Student: The target is the Spo0A C-terminal domain-containing protein from Agathobaculum: MDENMNKDDFMNDLYDYLWMPENEQGALYLHQNILFGRAADEEKIACATLPYLFRLGITPQMRGYEILCRAVILYLLDGIQNSTHLALLMTIAVERGTSLASVERACAAAVRYAWNEGYMSADDEGPDAITFREMPTVTQFIDCLAAAVRSKLGDEIKL

The starting nanobody is: QVQLVESGGGLVQAGGSLRLSCAASGSISDFFFIGWYRQAPGKQRELVAVIFNNGTTGYADSVEGRSTISSDNAKNTVYLQLSSLKPEDTAVYYCNAARADDPNSLDVEEYWGQGTQVTVSS

Predicted structure:
Amino acid sequence: MDENMNKDDFMNDLYDYLWMPENEQGALYLHQNILFGRAADEEKIACATLPYLFRLGITPQMRGYEILCRAVILYLLDGIQNSTHLALLMTIAVERGTSLASVERACAAAVRYAWNEGYMSADDEGPDAITFREMPTVTQFIDCLAAAVRSKLGDEIKL
Amino acid sequence: QVQLVESGGGLVQAGGSLRLSCAASGSISDFFFIGWYRQAPGKQRELVAVIFNNGTTGYADSVEGRSTISSDNAKNTVYLQLSSLKPEDTAVYYCNAARADDPNSLDVEEYWGQGTQVTVSS
Repeated sequence: MDENMNKDDFMNDLYDYLWMPENEQGALYLHQNILFGRAADEEKIACATLPYLFRLGITPQMRGYEILCRAVILYLLDGIQNSTHLALLMTIAVERGTSLASVERACAAAVRYAWNEGYMSADDEGPDAITFREMPTVTQFIDCLAAAVRSKLGDEIKL
Repeated sequence: QVQLVESGGGLVQAGGSLRLSCAASGSISDFFFIGWYRQAPGKQRELVAVIFNNGTTGYADSVEGRSTISSDNAKNTVYLQLSSLKPEDTAVYYCNAARADDPNSLDVEEYWGQGTQVTVSS
């Protein structure tokens, strides 16, 4: 990792990745025409979540990447409807047409990878770090990730 | 200890309808969710529909608008109504249920039925 890359450059690279070139006008249209309400809030949460995941080495190649991002969105926007971790993950399993066990395994694999690579170490170097003294459970990780994203967004969305 | 028994499968022509039943040996109100999966030859098992203990339901995209899941707590039975059936709906359909003492612990007890065959002819 180039330690001289500033955060703005990293965020711009991340943003370019999220908006595929071949869908650029479609993505812009969606952003401009449905900015209000649920879709705009989901986009803000996703954009705030991805830097944490990438810093942890959790990237689109992992099944857990999309599942964890979706979990944070549902956690922050549908907390009343998804008041338990079981309900949260089963909702994602329904959306993906798969089992709860498959969803849980994908999340656990991503968390274990980030832990084993040392990306959750107490030697963190910034405000976007998520650290643990012991390898977290999937539920502990999701709670901590959602809390970090909520703190970063503040009043930008109605939570 | 808890047994799930599916019924209602069979041979049906395309455009037809079937109602699948999943009878539980115990109270279905004790499960966090009860649902239906299906597995076609050579494919992975996929979710069809689920009903949660609070009464909310979920459906896979492939059956959205063509299916209804419901429960009858007095009979300890969950039903899946399938309509506008297509040859692609041909599969073994499995009932699945999960019991959880702590829904914030992802530690659940899952139960599966033996399956019932649905065959949709063109």

Tutor: All structures and binding effects here come from computed predictions, not laboratory measurements.

Student: Round one makes V50T, F52T and A100L, numbering sequentially along the nanobody. F52 rests on target M90, V50 grazes M90 and V94, and A100 grazes L86. Is binding preserved, improved or reduced?

Tutor: Greatly reduced, the prediction says, with no reliable pose. Small, polar threonines probably suit that greasy helix face poorly, though the three mutations can't be separated.

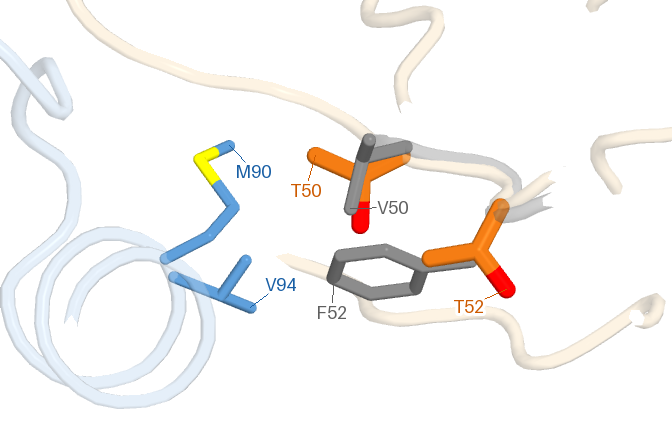
F52T and V50T laid onto the earlier pose near target M90 and V94, with old side chains gray, new ones orange and target residues blue. Here and below, any dashes link polar atoms that lie close in one sampled model; a bond that most other predictions lack is treated as absent in the text.

Student: F33, in CDR1, also lies against target M90. Would an F33L variant beat the starting design?

Tutor: Probably not; it is predicted to fall far short, with no convincing placement. Leucine is still hydrophobic, so the ring's size or flat shape seems to matter.

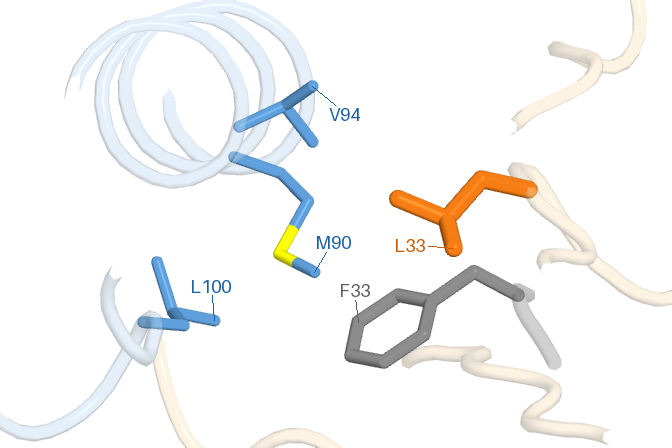
F33L beside target M90, V94 and L100.

Student: N104, in CDR3, touches target T84 and hydrogen-bonds to H85, including its backbone. How does N104G affect the favourability of binding?

Tutor: It goes down sharply in the prediction, and the pose becomes uncertain. Glycine removes the side chain and may also leave the loop too flexible.

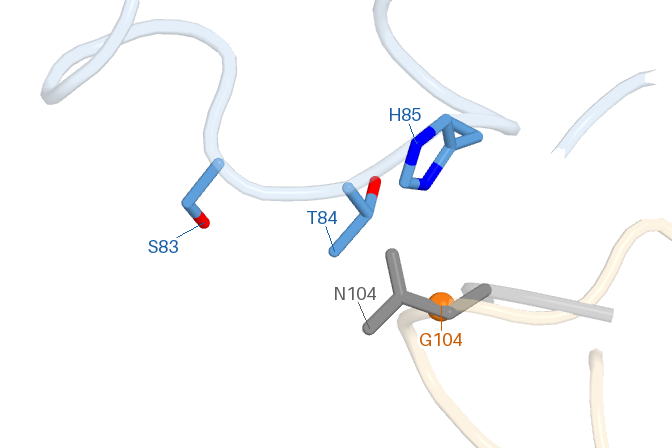
N104G beside target S83, T84 and H85.

Student: What's the verdict on F32I, F33L and V50L? F32 sits against target L86 and A87, F33 meets M90, and V50 brushes M90 and V94.

Tutor: Unfavourable, with weaker predicted binding and no dependable pose. All three stay hydrophobic, so shape may be the problem. Why the drop is smaller than with F33L alone is unclear.

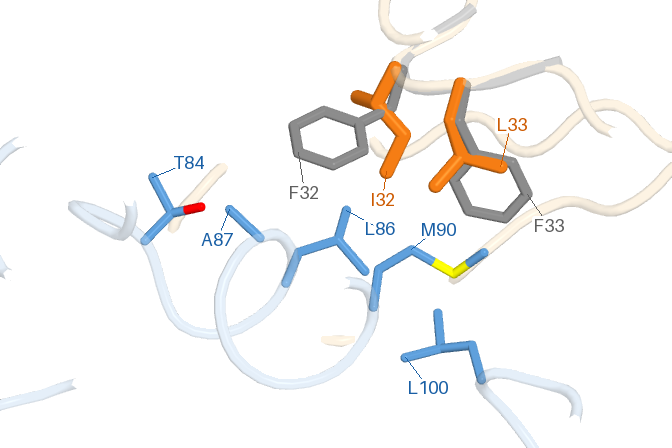
F32I and F33L laid onto the earlier pose near target T84, L86, A87, M90 and L100.

Student: G58, in CDR2, only skims target V94. Is G58K a neutral change?

Tutor: No, it's predicted to be beneficial, and it joins the working design. K58 lies against target T91 and V94, probably using its long hydrocarbon stem to cover helix surface that glycine leaves bare. Binder L47 also gains target A93, while binder L106 loses E104.

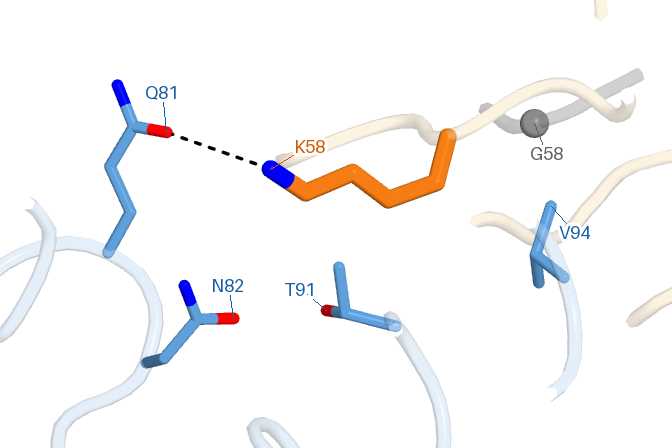
G58K beside target Q81, N82, T91 and V94.

Student: Are F52N, Y59M and A100M likely to be harmful? F52 now covers target A87 and M90, while Y59 just reaches V94 and A100 just reaches L86.

Tutor: Yes, likely very harmful, and no clear pose emerges. Losing F52 is my main suspect, since it makes the firmest contact, but nothing here isolates it.

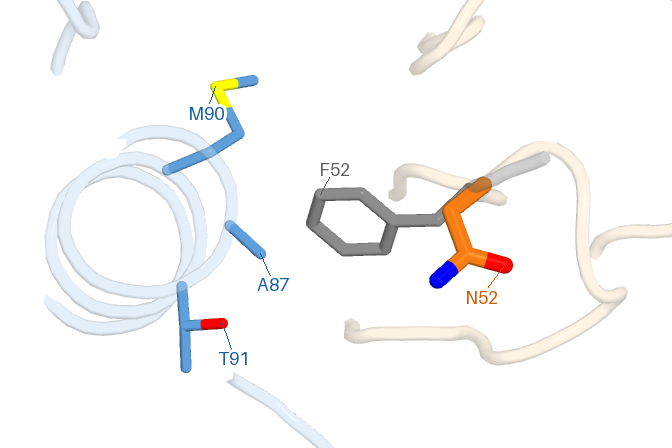
F52N laid onto the earlier pose near target A87, M90 and T91.

Student: Next come K58N, A100L and N104T. K58 contacts target T91 and V94, A100 grazes L86, and N104 touches T84 and bonds to H85. Is binding preserved, improved or reduced?

Tutor: Heavily reduced in the prediction, with no trustworthy pose. Shortening K58 may undo its packing, although either other mutation could contribute.

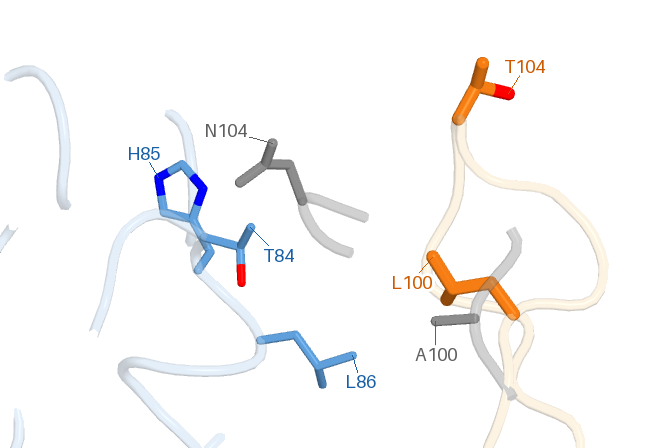
N104T and A100L laid onto the earlier pose near target T84, H85 and L86.

Student: Suppose F52H alone replaces the ring over target A87 and M90. Would that beat the working design?

Tutor: Probably not; it is expected to bind far more weakly, and its placement is uncertain. Histidine keeps a ring but is smaller and more polar. Like the threonine and asparagine variants, it suggests this spot needs a large nonpolar surface.

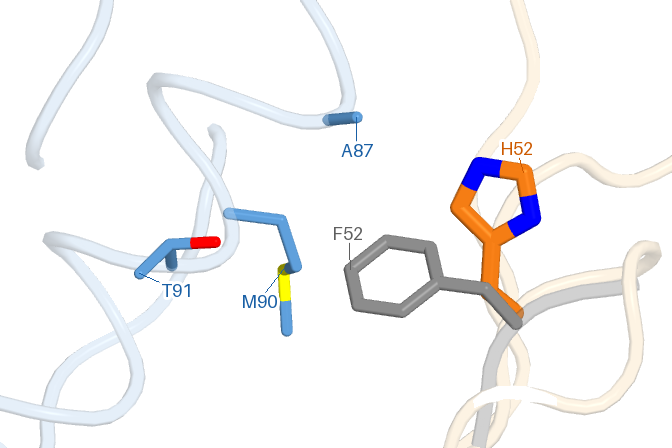
F52H beside target A87, M90 and T91.

Student: F32 touches target T84, L86 and A87, and N104 rests on T84 and H85, bonding to the latter. How do F32T and N104L together affect the favourability of binding?

Tutor: It is essentially unaffected in the prediction, so the working design stays. T32 still meets target L86 and A87, while L104 only skims T137 and T139. Binder F33 gains target L100, but binder L47, V50 and P103 each lose some packing. Neither the F32 ring nor the N104 hydrogen bonds seem indispensable, though the mutations could offset each other.

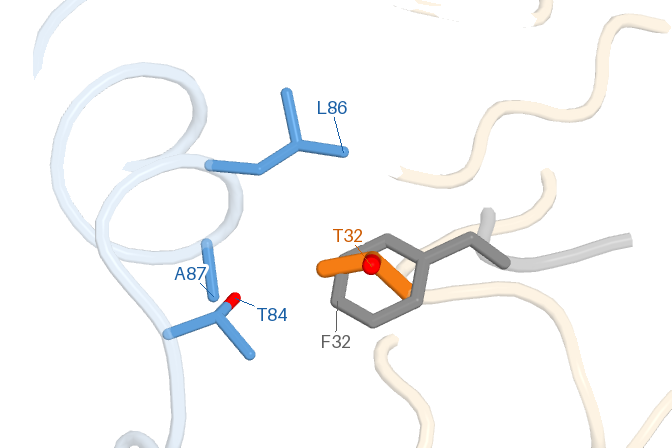
F32T beside target T84, L86 and A87.

Student: What's the verdict on K58H, replacing the lysine against target T91 and V94?

Tutor: Strongly unfavourable, with much weaker predicted binding and no settled pose. A short, rigid ring probably cannot lie along the helix as flexible lysine does.

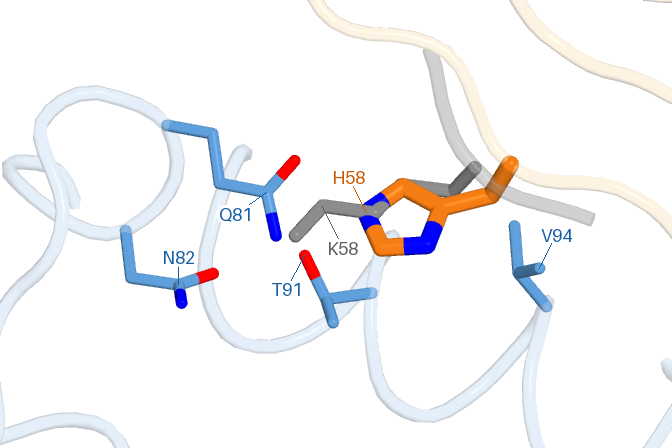
K58H beside target Q81, N82, T91 and V94.

Student: Is N104S neutral? Again, the asparagine touches target T84 and bonds to H85.

Tutor: No, it's predicted to be detrimental. S104 merely brushes target H85 and T139. Binder P103 loses its packing on L86 and L47 loses A93, though L106 regains E104. In this setting, serine may give up asparagine's bonds without supplying anything in return.

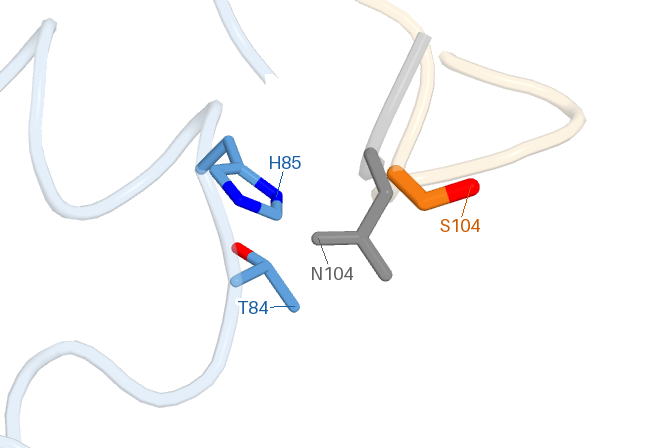
N104S beside target T84 and H85.

Student: Is F32W likely to be harmful, given that F32 lies against target T84, L86 and A87?

Tutor: Yes, likely very harmful, with no credible pose. Since threonine is accommodated there, tryptophan may simply be too bulky.

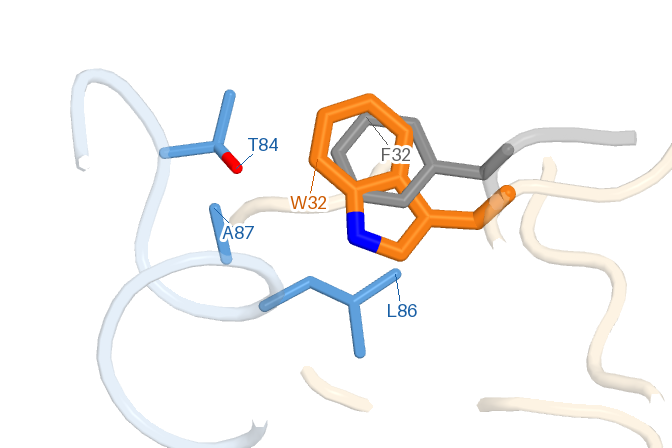
F32W beside target T84, L86 and A87.

Student: Now F32A, N54S and V108T. F32 has those same contacts, N54 grazes target Q81, and V108 rests on L86. Is binding preserved, improved or reduced?

Tutor: Reduced, by prediction. A32 keeps only target L86, S54 has no consistent partner, and T108 still meets L86. Binder F33 gains L100 and L106 gains E104, apparently not enough. Thinner packing at binder position 32 or a hydroxyl beside the target's leucine could be responsible.

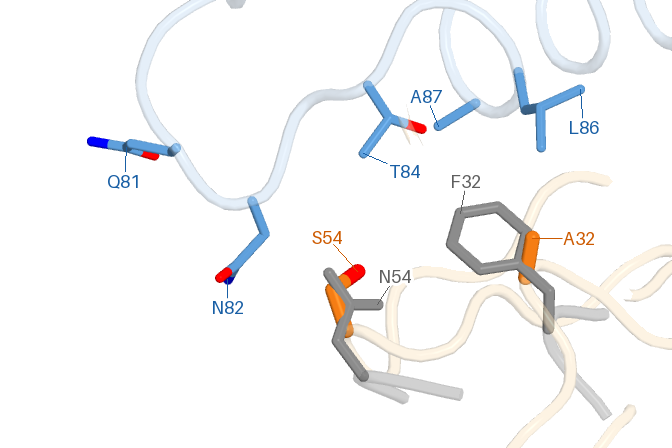
F32A and N54S beside target Q81, N82, T84, L86 and A87.

Student: N54 hardly reaches target Q81, while P103 packs against T84 and L86 and forms a backbone hydrogen bond with L86. Would N54F with P103S beat the working design?

Tutor: Most likely, yes; binding is predicted to improve, and both are carried forward. F54 settles on target A87, plausibly extending the hydrophobic cover of the helix. S103 keeps T84 and the backbone bond but loses the packing on L86. Binder L106 regains target E104.

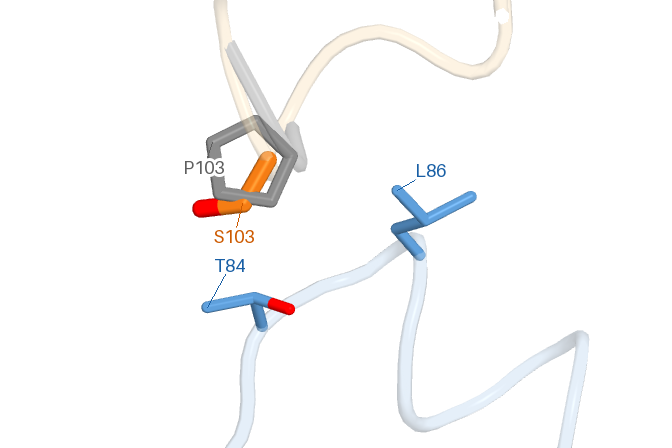
P103S beside target T84 and L86.

Student: S103P reverses one of those, at the serine that touches target T84 and bonds to L86. How is the favourability of binding affected?

Tutor: It is about unchanged in the prediction, so S103 stays. Proline makes the same contacts, while binder F33 gains target L86 and N104 gains T84. Either residue can supply the backbone bond, which points to N54F as the source of the previous gain.

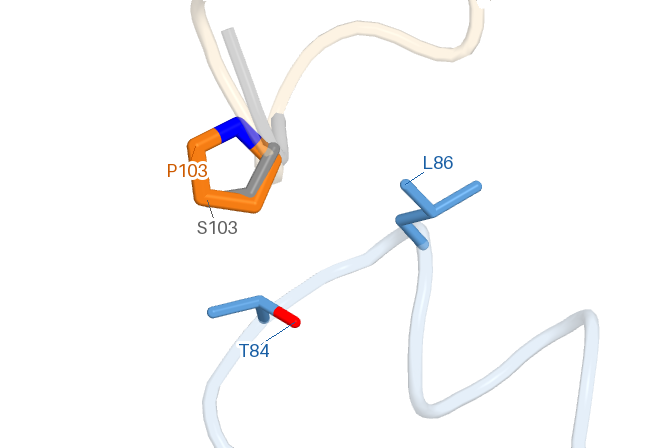
S103P beside target T84 and L86.

Student: What's the verdict on S103P, N104S and V108R? S103 touches target T84 and bonds to L86, N104 bonds to H85, and V108 sits against L86 and L100.

Tutor: Very favourable: predicted binding improves greatly, and this becomes the working design. R108 keeps the packing on target L86 and L100 and adds a salt bridge to target E104. P103 retains the backbone bond, and S104 touches S83 and bonds through its backbone to H85. Binder F33 gains L86, and framework Y37 and L47 form hydrogen bonds to the backbones of target L100 and T98, respectively.

Arginine is the likeliest contributor, since S103P alone is neutral and N104S alone is detrimental in an earlier design. Still, no variant isolates it.

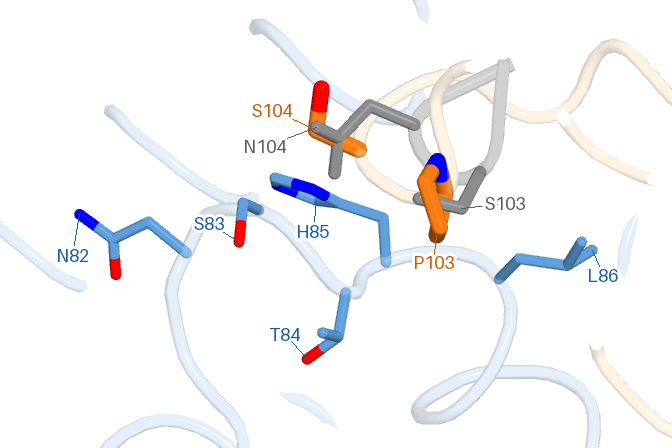
N104S and S103P beside target N82, S83, T84, H85 and L86.

Student: Which design is best overall?

Tutor: That one, carrying N54F, G58K, N104S and V108R. It has a confidently modelled interface and far better predicted binding than the start: QVQLVESGGGLVQAGGSLRLSCAASGSISDFFFIGWYRQAPGKQRELVAVIFNFGTTKYADSVEGRSTISSDNAKNTVYLQLSSLKPEDTAVYYCNAARADDPSSLDREEYWGQGTQVTVSS

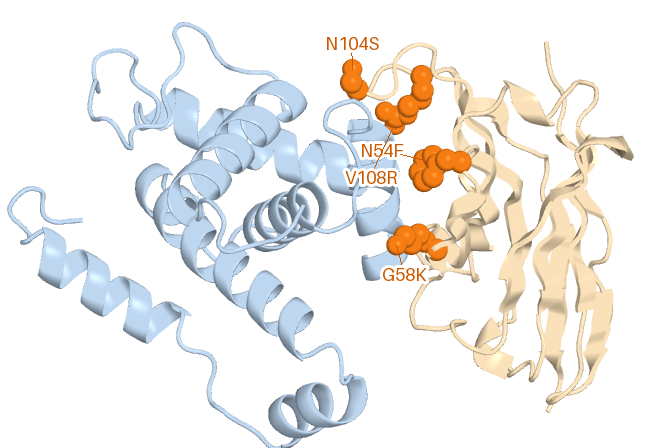
The final complex, with the target pale blue, the binder pale orange and side chains that differ from the start as orange spheres.

Student: So what does this target want from a binder?

Tutor: The predictions favor hydrophobic cover over the target helix bearing L86, A87, M90 and V94. That means phenylalanines at binder positions 33, 52 and 54, supported by L47 and V50, and a medium-to-large residue at 32, either phenylalanine or perhaps threonine. Position 58 suits a long, flexible side chain reaching target T91 and V94.

In CDR3, they favor proline or serine at 103 bonding to the target's L86 backbone, L106 nestled among target H85, L86, L89, V138 and T139, and arginine at 108 combining packing with a charge opposite target E104. Serine at 104 is favored only in that combination. Framework Y37 and L47 hold the target backbone from T98 to L100.

The predictions disfavor leucine at binder position 33, smaller polar residues at 52, tryptophan at 32, histidine at 58 and glycine at 104.